The starting design is an antibody Fv modelled against a DUF2007 domain-containing protein from Bacillales. It sits across a strand of the target and reaches a neighbouring loop and helix. All structures and binding outcomes here are computed, not measured.

Target sequence: METTLTAAFKKKTDLDLAAKALRKQGVLDLRIHNVIENKESSGTTTYSMDVFVEKSRWRQAEDTLIRHGGQL

Starting design: VH: EVQLQQSGPELVQPGASVKISCKTSGYDITEYRVHWVKQSHGKSLEWIGGILAWSGYISYKQSFKDKATLTVDKSSSTAYMELNSLTSEDSAVYYCATIFEAYWGQGTLVTVSA VL: DILLTQSPAILSVSPGERVSFSCRASQSVNNRLHWFQQRINGSPRLLIEYASTLASGIPSRFSGSGSGTDFTLTINSVESEDIADYYCQQAYKLLTTFGSGTKLEIK

A model of the two together, with the target as the first chain:
């Protein structure tokens, strides 16, 4: 009944806005993880979000992640 | 500082019900799922279910669907788990946990007497 | 449900030794595998999240590795305070599960 979407964000503020919107949509859960990425240049951090949604609503969640700059 | 304070030990008779409380502080209880975990003496951890207060969504492990009822009182920042129709197999320590299990309550011992 | 099998059930080592704990999942959980420590009479304590990320306040002698189905928790040099039970947990599915546990004893 559930599915999981994972998106990466370059900006924490974009992730926070996405999370707020997803909570308002009534997603089943979400989990945020700060990913320290391989560095070809100095010091970038990627922020990751796992979104647990009902299978019937996964497209709405995906659209929200993309609208806020999420890379699936 | 995030804290989860559980209600005290319970000694109950078979067939009774018990309601365990988990009072949270230091964060917004509505933002994170509260999980409940059972640990029988000398046994591993067993997930019971979780409740996300901002949506009201509750998930249960199938074996606990008819045993446990999860609720949250947002105004007191307290999560509850009620266990019904108790048997000796329900004797265990029960934990609440939140913020992706980074924070745990101290556990509540439930003993079902014969 | 995703089953997590931990082996061995009991590890017995001397202080200062390197020890490794195994957790195997019945299906891929990507890196959504977390590790917990539980000392006697204590609540579980998060050690490692996302297979390899040290949780806040956890000593650097702890490390985690693996992805997919095979995961390892390692203590580089065991200390007496590490006497505990160790559990893995998958959070790949909303229906989260815990492993069977491994007890660490110090000789």
């Amino acid at each position: 009944m559930e599915t999981t979407l994972t998106a990466a964000f370059k900006k924490k503020t974009d992730l926070d806005l996405a999370a707020k919107a997803l909570r308002k949509q009534g997603v089943l859960d979400l989990r945020i993880h700060n990913v320290i990425e391989n560095k070809e240049s100095s010091g970038t951090t990627t922020y990751s979000m796992d979104v647990f949604v009902e299978k019937s609503r996964w497209r709405q969640a995906e659209d929200t992640l993309i609208r806020h700059g999420g890379q699936l | 500082e995030v804290q989860l304070q559980q209600s005290g030990p319970e000694l109950v008779q078979p067939g009774a019900s018990v309601k365990i409380s988990c009072k949270t502080s230091g964060y917004d209880i509505t933002e994170y799922r509260v999980h409940w975990v059972k640990q029988s003496h000398g046994k591993s951890l067993e997930w019971i279910g979780g409740i996300l207060a901002w949506s009201g969504y509750i998930s249960y492990k199938q074996s606990f669907k008819d045993k446990a009822t999860l609720t949250v009182d947002k105004s007191s920042s307290t999560a509850y788990m009620e266990l019904n129709s108790l048997t000796s197999e329900d004797s265990a320590v029960y934990y609440c946990a939140t913020i992706f299990e980074a924070y745990w309550g101290q556990g509540t011992l439930v003993t079902v007497s014969a | 449900d995703i089953l997590l099998t931990q082996s061995p059930a009991i590890l017995s080592v001397s202080p200062g030794e390197r020890v490794s704990f195994s957790c195997r999942a019945s299906q891929s959980v990507n890196n959504r595998l977390h590790w917990f420590q539980q000392r006697i009479n204590g609540s579980p304590r998060l050690l490692i999240e996302y297979a390899s990320t040290l949780a806040s306040g956890i000593p650097s002698r702890f490390s985690g590795s693996g992805s997919g189905t095979d995961f390892t928790l390692t203590i580089n040099s065991v200390e007496s305070e590490d006497i505990a039970d160790y559990y893995c947990q998958q959070a790949y599915k909303l229906l989260t599960t815990f492993g069977s546990g491994t007890k660490l004893e110090i000789k």

Numbering is sequential along each chain. Binder residues are marked VH or VL, and unmarked residues belong to the target.

Along the strand, VH Arg33 forms a salt bridge with Asp29, VH Phe100 lies against Leu30 and Arg31, and VL Glu49 and VL His34 also engage Arg31. VL Tyr50 covers Arg31 and His33, while VH Tyr57 and VL Leu94 meet Leu28. On one flank, VH Trp54 rests on Val27 and the helix residue Arg23. On the other, VL Arg32 bonds to Thr6 and Asp50. Each round edits the template, meaning the best design so far.

Round 1 makes VH Glu31Tyr + VL Tyr50Gln, and predicted affinity is higher. In CDR-H1, VH Glu31 only grazed Arg23, whereas the tyrosine lies against it and hydrogen-bonds to it through the backbone. In CDR-L2, VL Gln50 gives up the ring's contact with Arg31 but hydrogen-bonds to His33. Arg31 also switches its salt bridge from VL Glu49 to VH Glu101. Neither edit can be credited alone, and both enter the template.

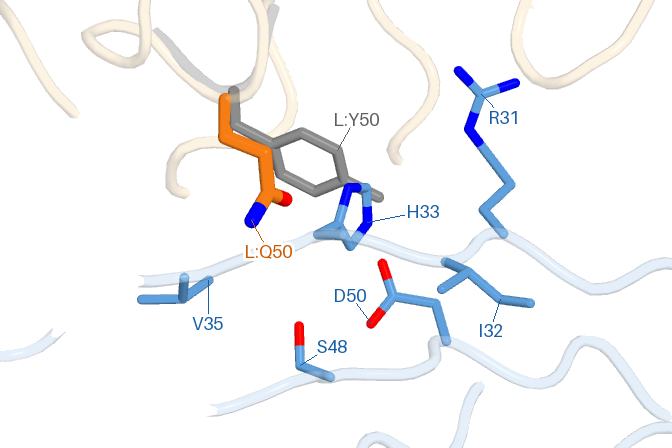
VL Tyr50Gln near Arg31, Ile32 and His33, with the old side chain gray, the new one orange and target residues blue. These views use one predicted model apiece and draw its polar contacts as dashes; the text goes by what most predictions agree on, which may be fewer bonds.

With VL Gln50Asn + VL Leu94Met, round 2 ranks worse. The shorter asparagine still touches His33 but loses the hydrogen bond, although VL Arg32 gains one there. In CDR-L3, methionine keeps leucine's contacts with Glu2, Leu28, Asp29 and Phe52. Either the shorter reach or the more flexible methionine could be the cost.

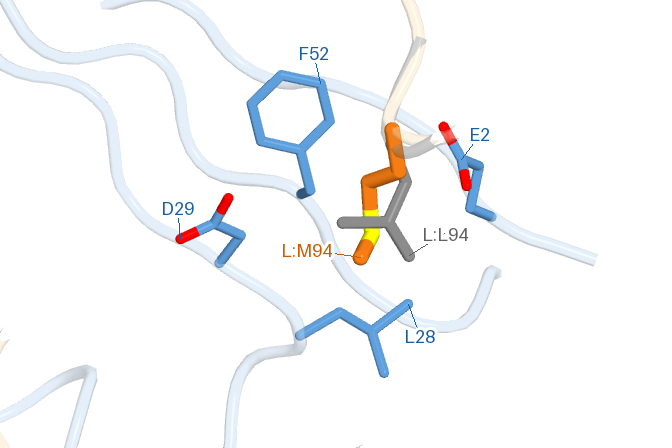
VL Leu94Met beside Glu2, Leu28, Asp29 and Phe52.

VH Tyr57Val, in round 3, is predicted to be tolerated. Valine keeps this CDR-H2 position against Leu28 and also touches Gly26, so a small nonpolar side chain seems to serve as well as the ring. With no gain, the template keeps tyrosine.

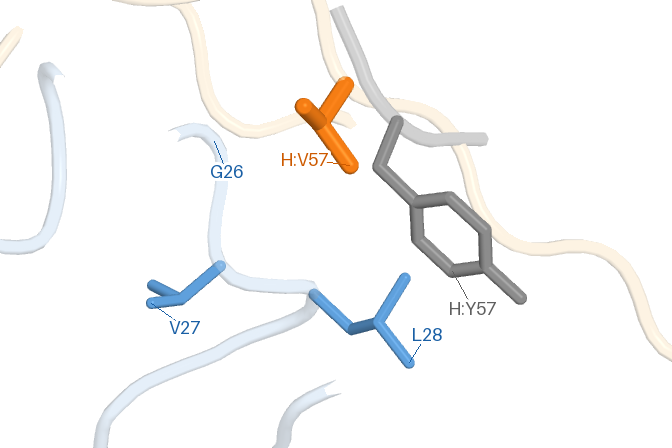
VH Tyr57Val beside Gly26, Val27 and Leu28.

Round 4 tries VH Tyr31Glu + VH Arg33Met, which is expected to be a much weaker binder. No reliable placement on the target emerges, so new contacts cannot be read. The edits remove the ring on Arg23 and the positive charge paired with Asp29. Since the starting design docks with VH Glu31, the lost salt bridge is the likelier cause.

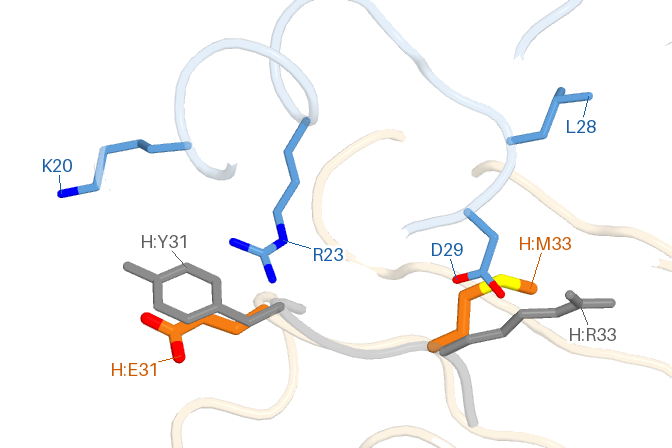
VH Tyr31Glu + VH Arg33Met laid onto the template's pose, near Lys20, Arg23, Leu28 and Asp29.

In round 5, VH Phe100His is predicted to be advantageous. Phenylalanine in CDR-H3 lay against Arg31 and Ile32. Histidine preserves that packing and adds a hydrogen bond to the Ile32 backbone. A ring with polar nitrogens can satisfy an exposed strand backbone as phenylalanine cannot, which probably explains the gain. The edit joins the template.

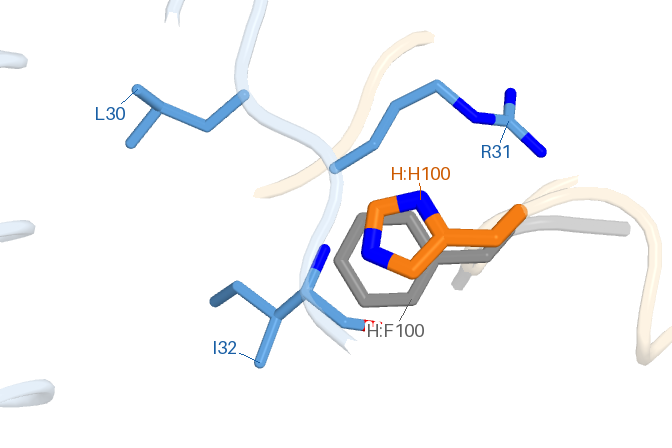
VH Phe100His beside Leu30, Arg31 and Ile32.

Round 6, VH Ser55Lys, leaves predicted affinity about level. Serine in CDR-H2 touched Gly26 and hydrogen-bonded to the Val27 backbone. Lysine keeps the Gly26 contact but bonds to the Lys24 backbone, and VH Trp54 now touches Lys24 too. This looks like an even trade, and serine stays.

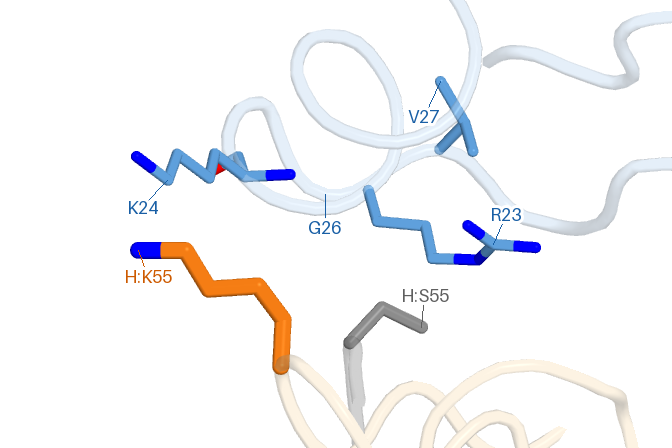
VH Ser55Lys near Arg23, Lys24, Gly26 and Val27.

For VL Tyr92Phe in round 7, the predicted effect is neutral. Either ring only brushes Thr4 and Phe52, so the hydroxyl on this CDR-L3 residue appears to contribute little. The template is unchanged.

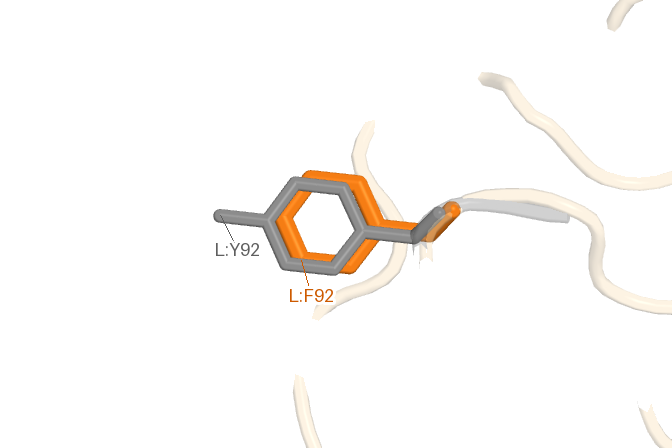
VL Tyr92Phe, with no target residue near enough to be drawn.

Round 8 combines VH Arg33Gly + VH Ser55Asp, and the predicted effect is negative. Glycine has no side chain to pair with Asp29, and aspartate loses the bond to Val27, only skimming Arg23 and Gly26. VH Leu52 gains contact with Val27, Leu28 and Asp29, but apparently does not make up for the lost polar interactions.

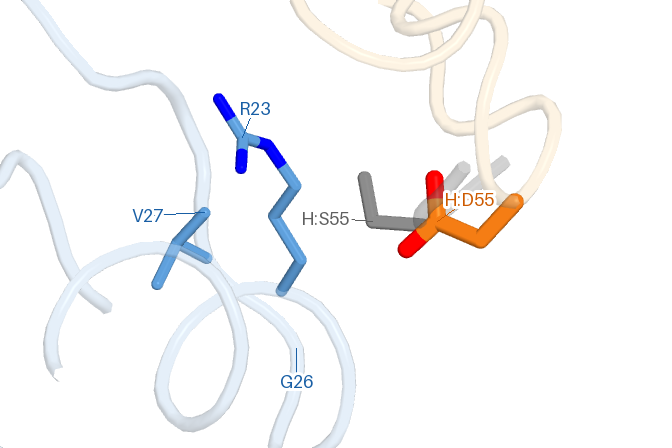
VH Ser55Asp near Arg23, Gly26 and Val27.

VH Tyr31Phe + VH Tyr57Pro ranks about the same as the template in round 9 and is not kept. Phenylalanine retains the packing and backbone hydrogen bond with Arg23, neither of which seems to need a hydroxyl. Proline, like valine earlier, maintains the Leu28 contact.

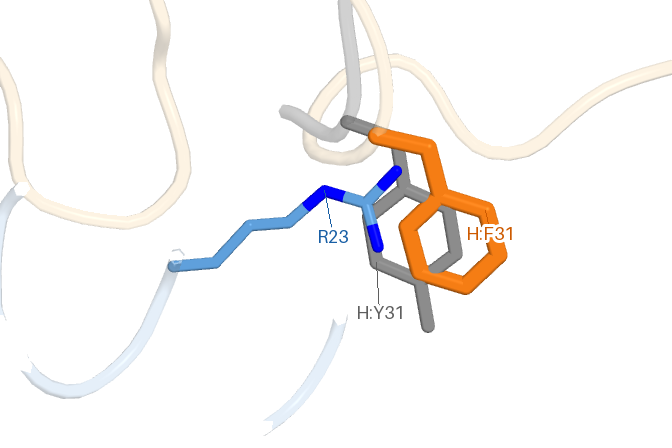
VH Tyr31Phe beside Arg23.

In round 10, VH Glu101Tyr is predicted to be severely damaging. The CDR-H3 glutamate formed a salt bridge with Arg31, and with tyrosine the Fv has no dependable modelled pose. Loss of the charge is a plausible cause, and the ring's bulk may add to it.

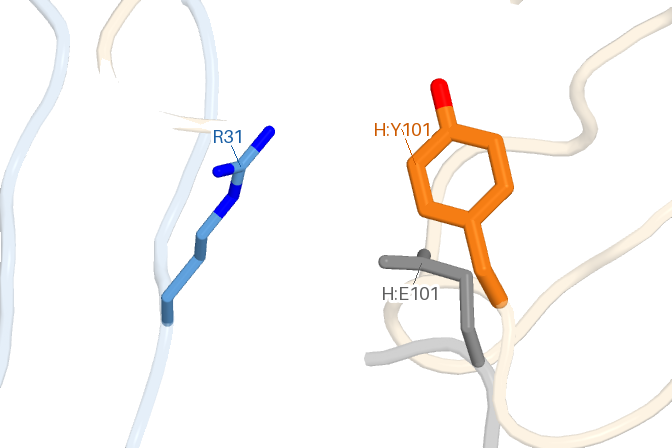
VH Glu101Tyr beside Arg31.

Round 11 makes VH Trp54Ala + VL Gln50Tyr, and the result is expected to be a much stronger binder. Alanine still touches Arg23 but lacks tryptophan's hydrogen bond to its backbone. The restored VL Tyr50 lies against His33 without glutamine's hydrogen bond, and VH Leu52 comes into contact with Asp29. These contacts do not explain so large a gain. Removing the bulky indole may let CDR-H2 settle better, or the tyrosine ring may suit His33. Both edits enter the template.

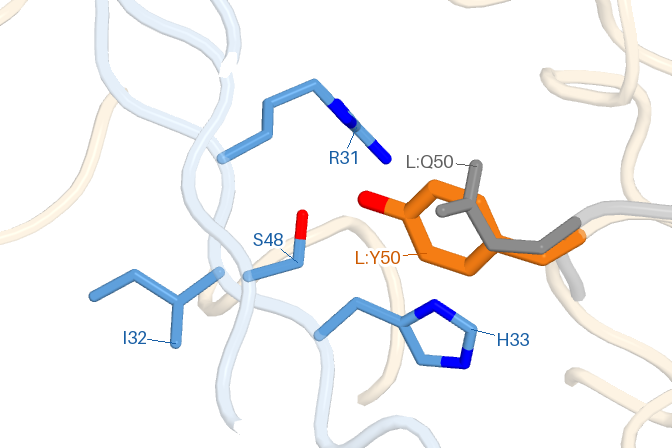
VL Gln50Tyr near Arg31, Ile32, His33 and Ser48.

With VH Glu101His in round 12, predicted affinity is lower. The salt bridge to Arg31 disappears, histidine finds no lasting contact, and VH His100 loses its packing on Ile32. A new backbone hydrogen bond from VL Ala91 to Arg31 does not compensate. Together with round 10, this suggests that the negative charge matters.

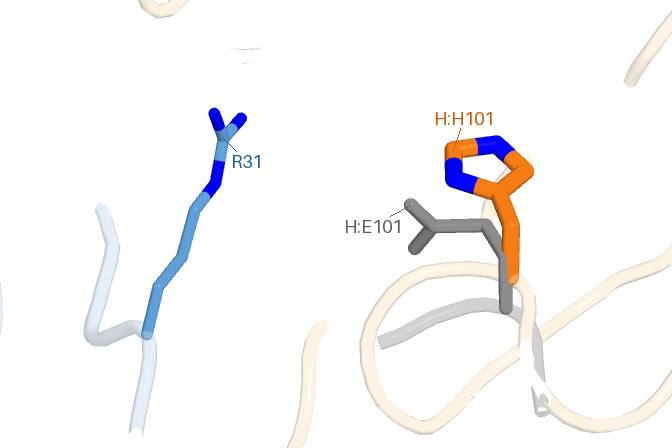
VH Glu101His beside Arg31.

Round 13, VH Ser55Arg + VL Arg32Asn, ranks worse. VH Arg55 bonds to the Lys24 backbone in place of Val27. In CDR-L1, VL Asn32 reduces the Asp50 salt bridge to a hydrogen bond and lets go of Thr6. Contacts grow around Arg31, while VH Leu52 and VH Ala54 lose theirs. Since lysine made a similar exchange at VH 55 without penalty, the lost VL charge is the likelier cause, though it is not tested alone.

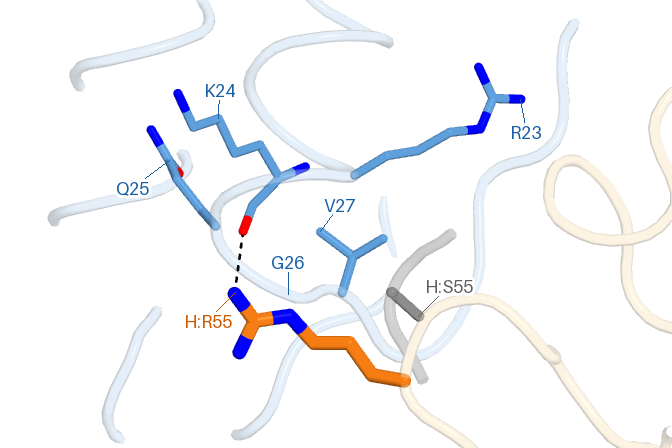
VH Ser55Arg near Arg23, Lys24, Gln25, Gly26 and Val27.

VH Tyr31Glu, in round 14, is predicted to be tolerated. Glutamate now makes the same packing and backbone hydrogen bond with Arg23 as tyrosine. The ring therefore seems dispensable in this template, which also points toward VH Arg33Met as the problem in round 4. Tyrosine is retained.

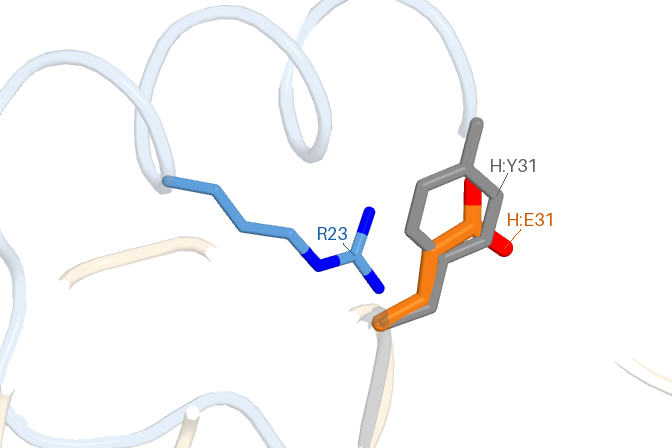
VH Tyr31Glu beside Arg23.

Round 15 brings VL Tyr50Trp + VL Thr53Ser, with little change in predicted affinity. Tryptophan covers His33 as tyrosine did, and serine hydrogen-bonds to His33, which threonine only brushed. The added bond brings no net benefit in this pairing, and the template stands.

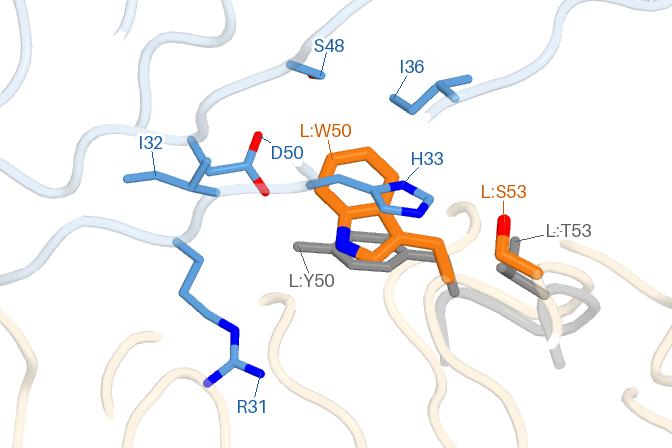
VL Tyr50Trp + VL Thr53Ser near Arg31, Ile32, His33 and Asp50.

For VH Ser55Gly + VH Glu101His in round 16, the predicted effect is strongly negative. Neither new residue holds a steady contact, so the links to Gly26, Val27 and Arg31 go, along with the packing of VH Leu52 on Asp29 and VH His100 on Ile32. The drop exceeds that of VH Glu101His alone, suggesting that serine's hold on the loop counts, at least once the salt bridge is gone.

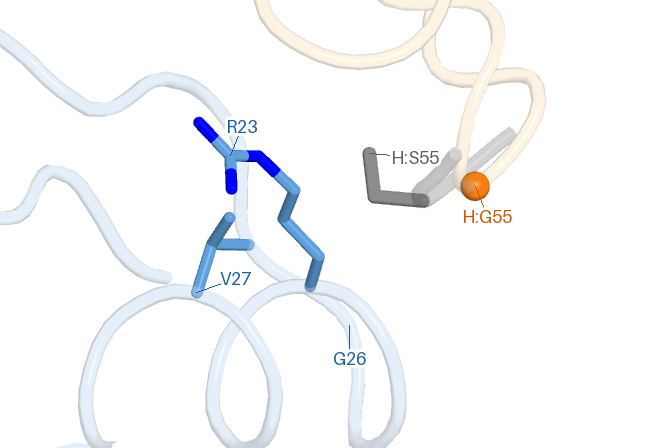
VH Ser55Gly near Arg23, Gly26 and Val27.

The best design is the round 11 template, which carries VH Glu31Tyr + VH Trp54Ala + VH Phe100His, with VL back at its starting sequence. Its interface is modelled with confidence, and its predicted affinity is far higher than at the start.

Final design: VH: EVQLQQSGPELVQPGASVKISCKTSGYDITYYRVHWVKQSHGKSLEWIGGILAASGYISYKQSFKDKATLTVDKSSSTAYMELNSLTSEDSAVYYCATIHEAYWGQGTLVTVSA VL: DILLTQSPAILSVSPGERVSFSCRASQSVNNRLHWFQQRINGSPRLLIEYASTLASGIPSRFSGSGSGTDFTLTINSVESEDIADYYCQQAYKLLTTFGSGTKLEIK

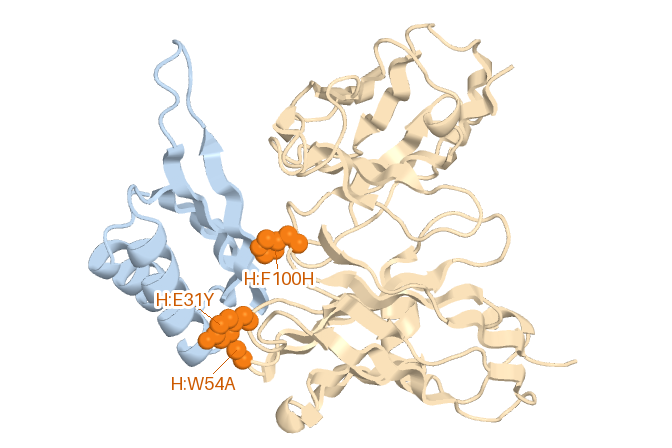
The final complex, with the target pale blue, the binder pale orange and side chains that differ from the start as orange spheres.

The predictions favor a binder that matches the charges on the target's strands: VH Glu101 for Arg31, VH Arg33 for Asp29 and VL Arg32 for Asp50. Every variant that removes one of these charges ranks worse, though only VH Glu101 is tested alone. At VH 100 they favor histidine, a ring that can also hydrogen-bond to the Ile32 backbone.

Around these positions, the favored combination is a small VH 54 beside Arg23 with an aromatic VL 50 over His33. VH 55 does best with a side chain that bonds to the target backbone, such as serine or lysine. VL Leu94 supplies nonpolar contact with Leu28 and Phe52, while VH 31, VH 57 and VL 92 accept the alternatives tried. The predictions argue against neutralizing the paired charges, and against glycine or aspartate at VH 55, although those two appear only alongside a lost salt bridge.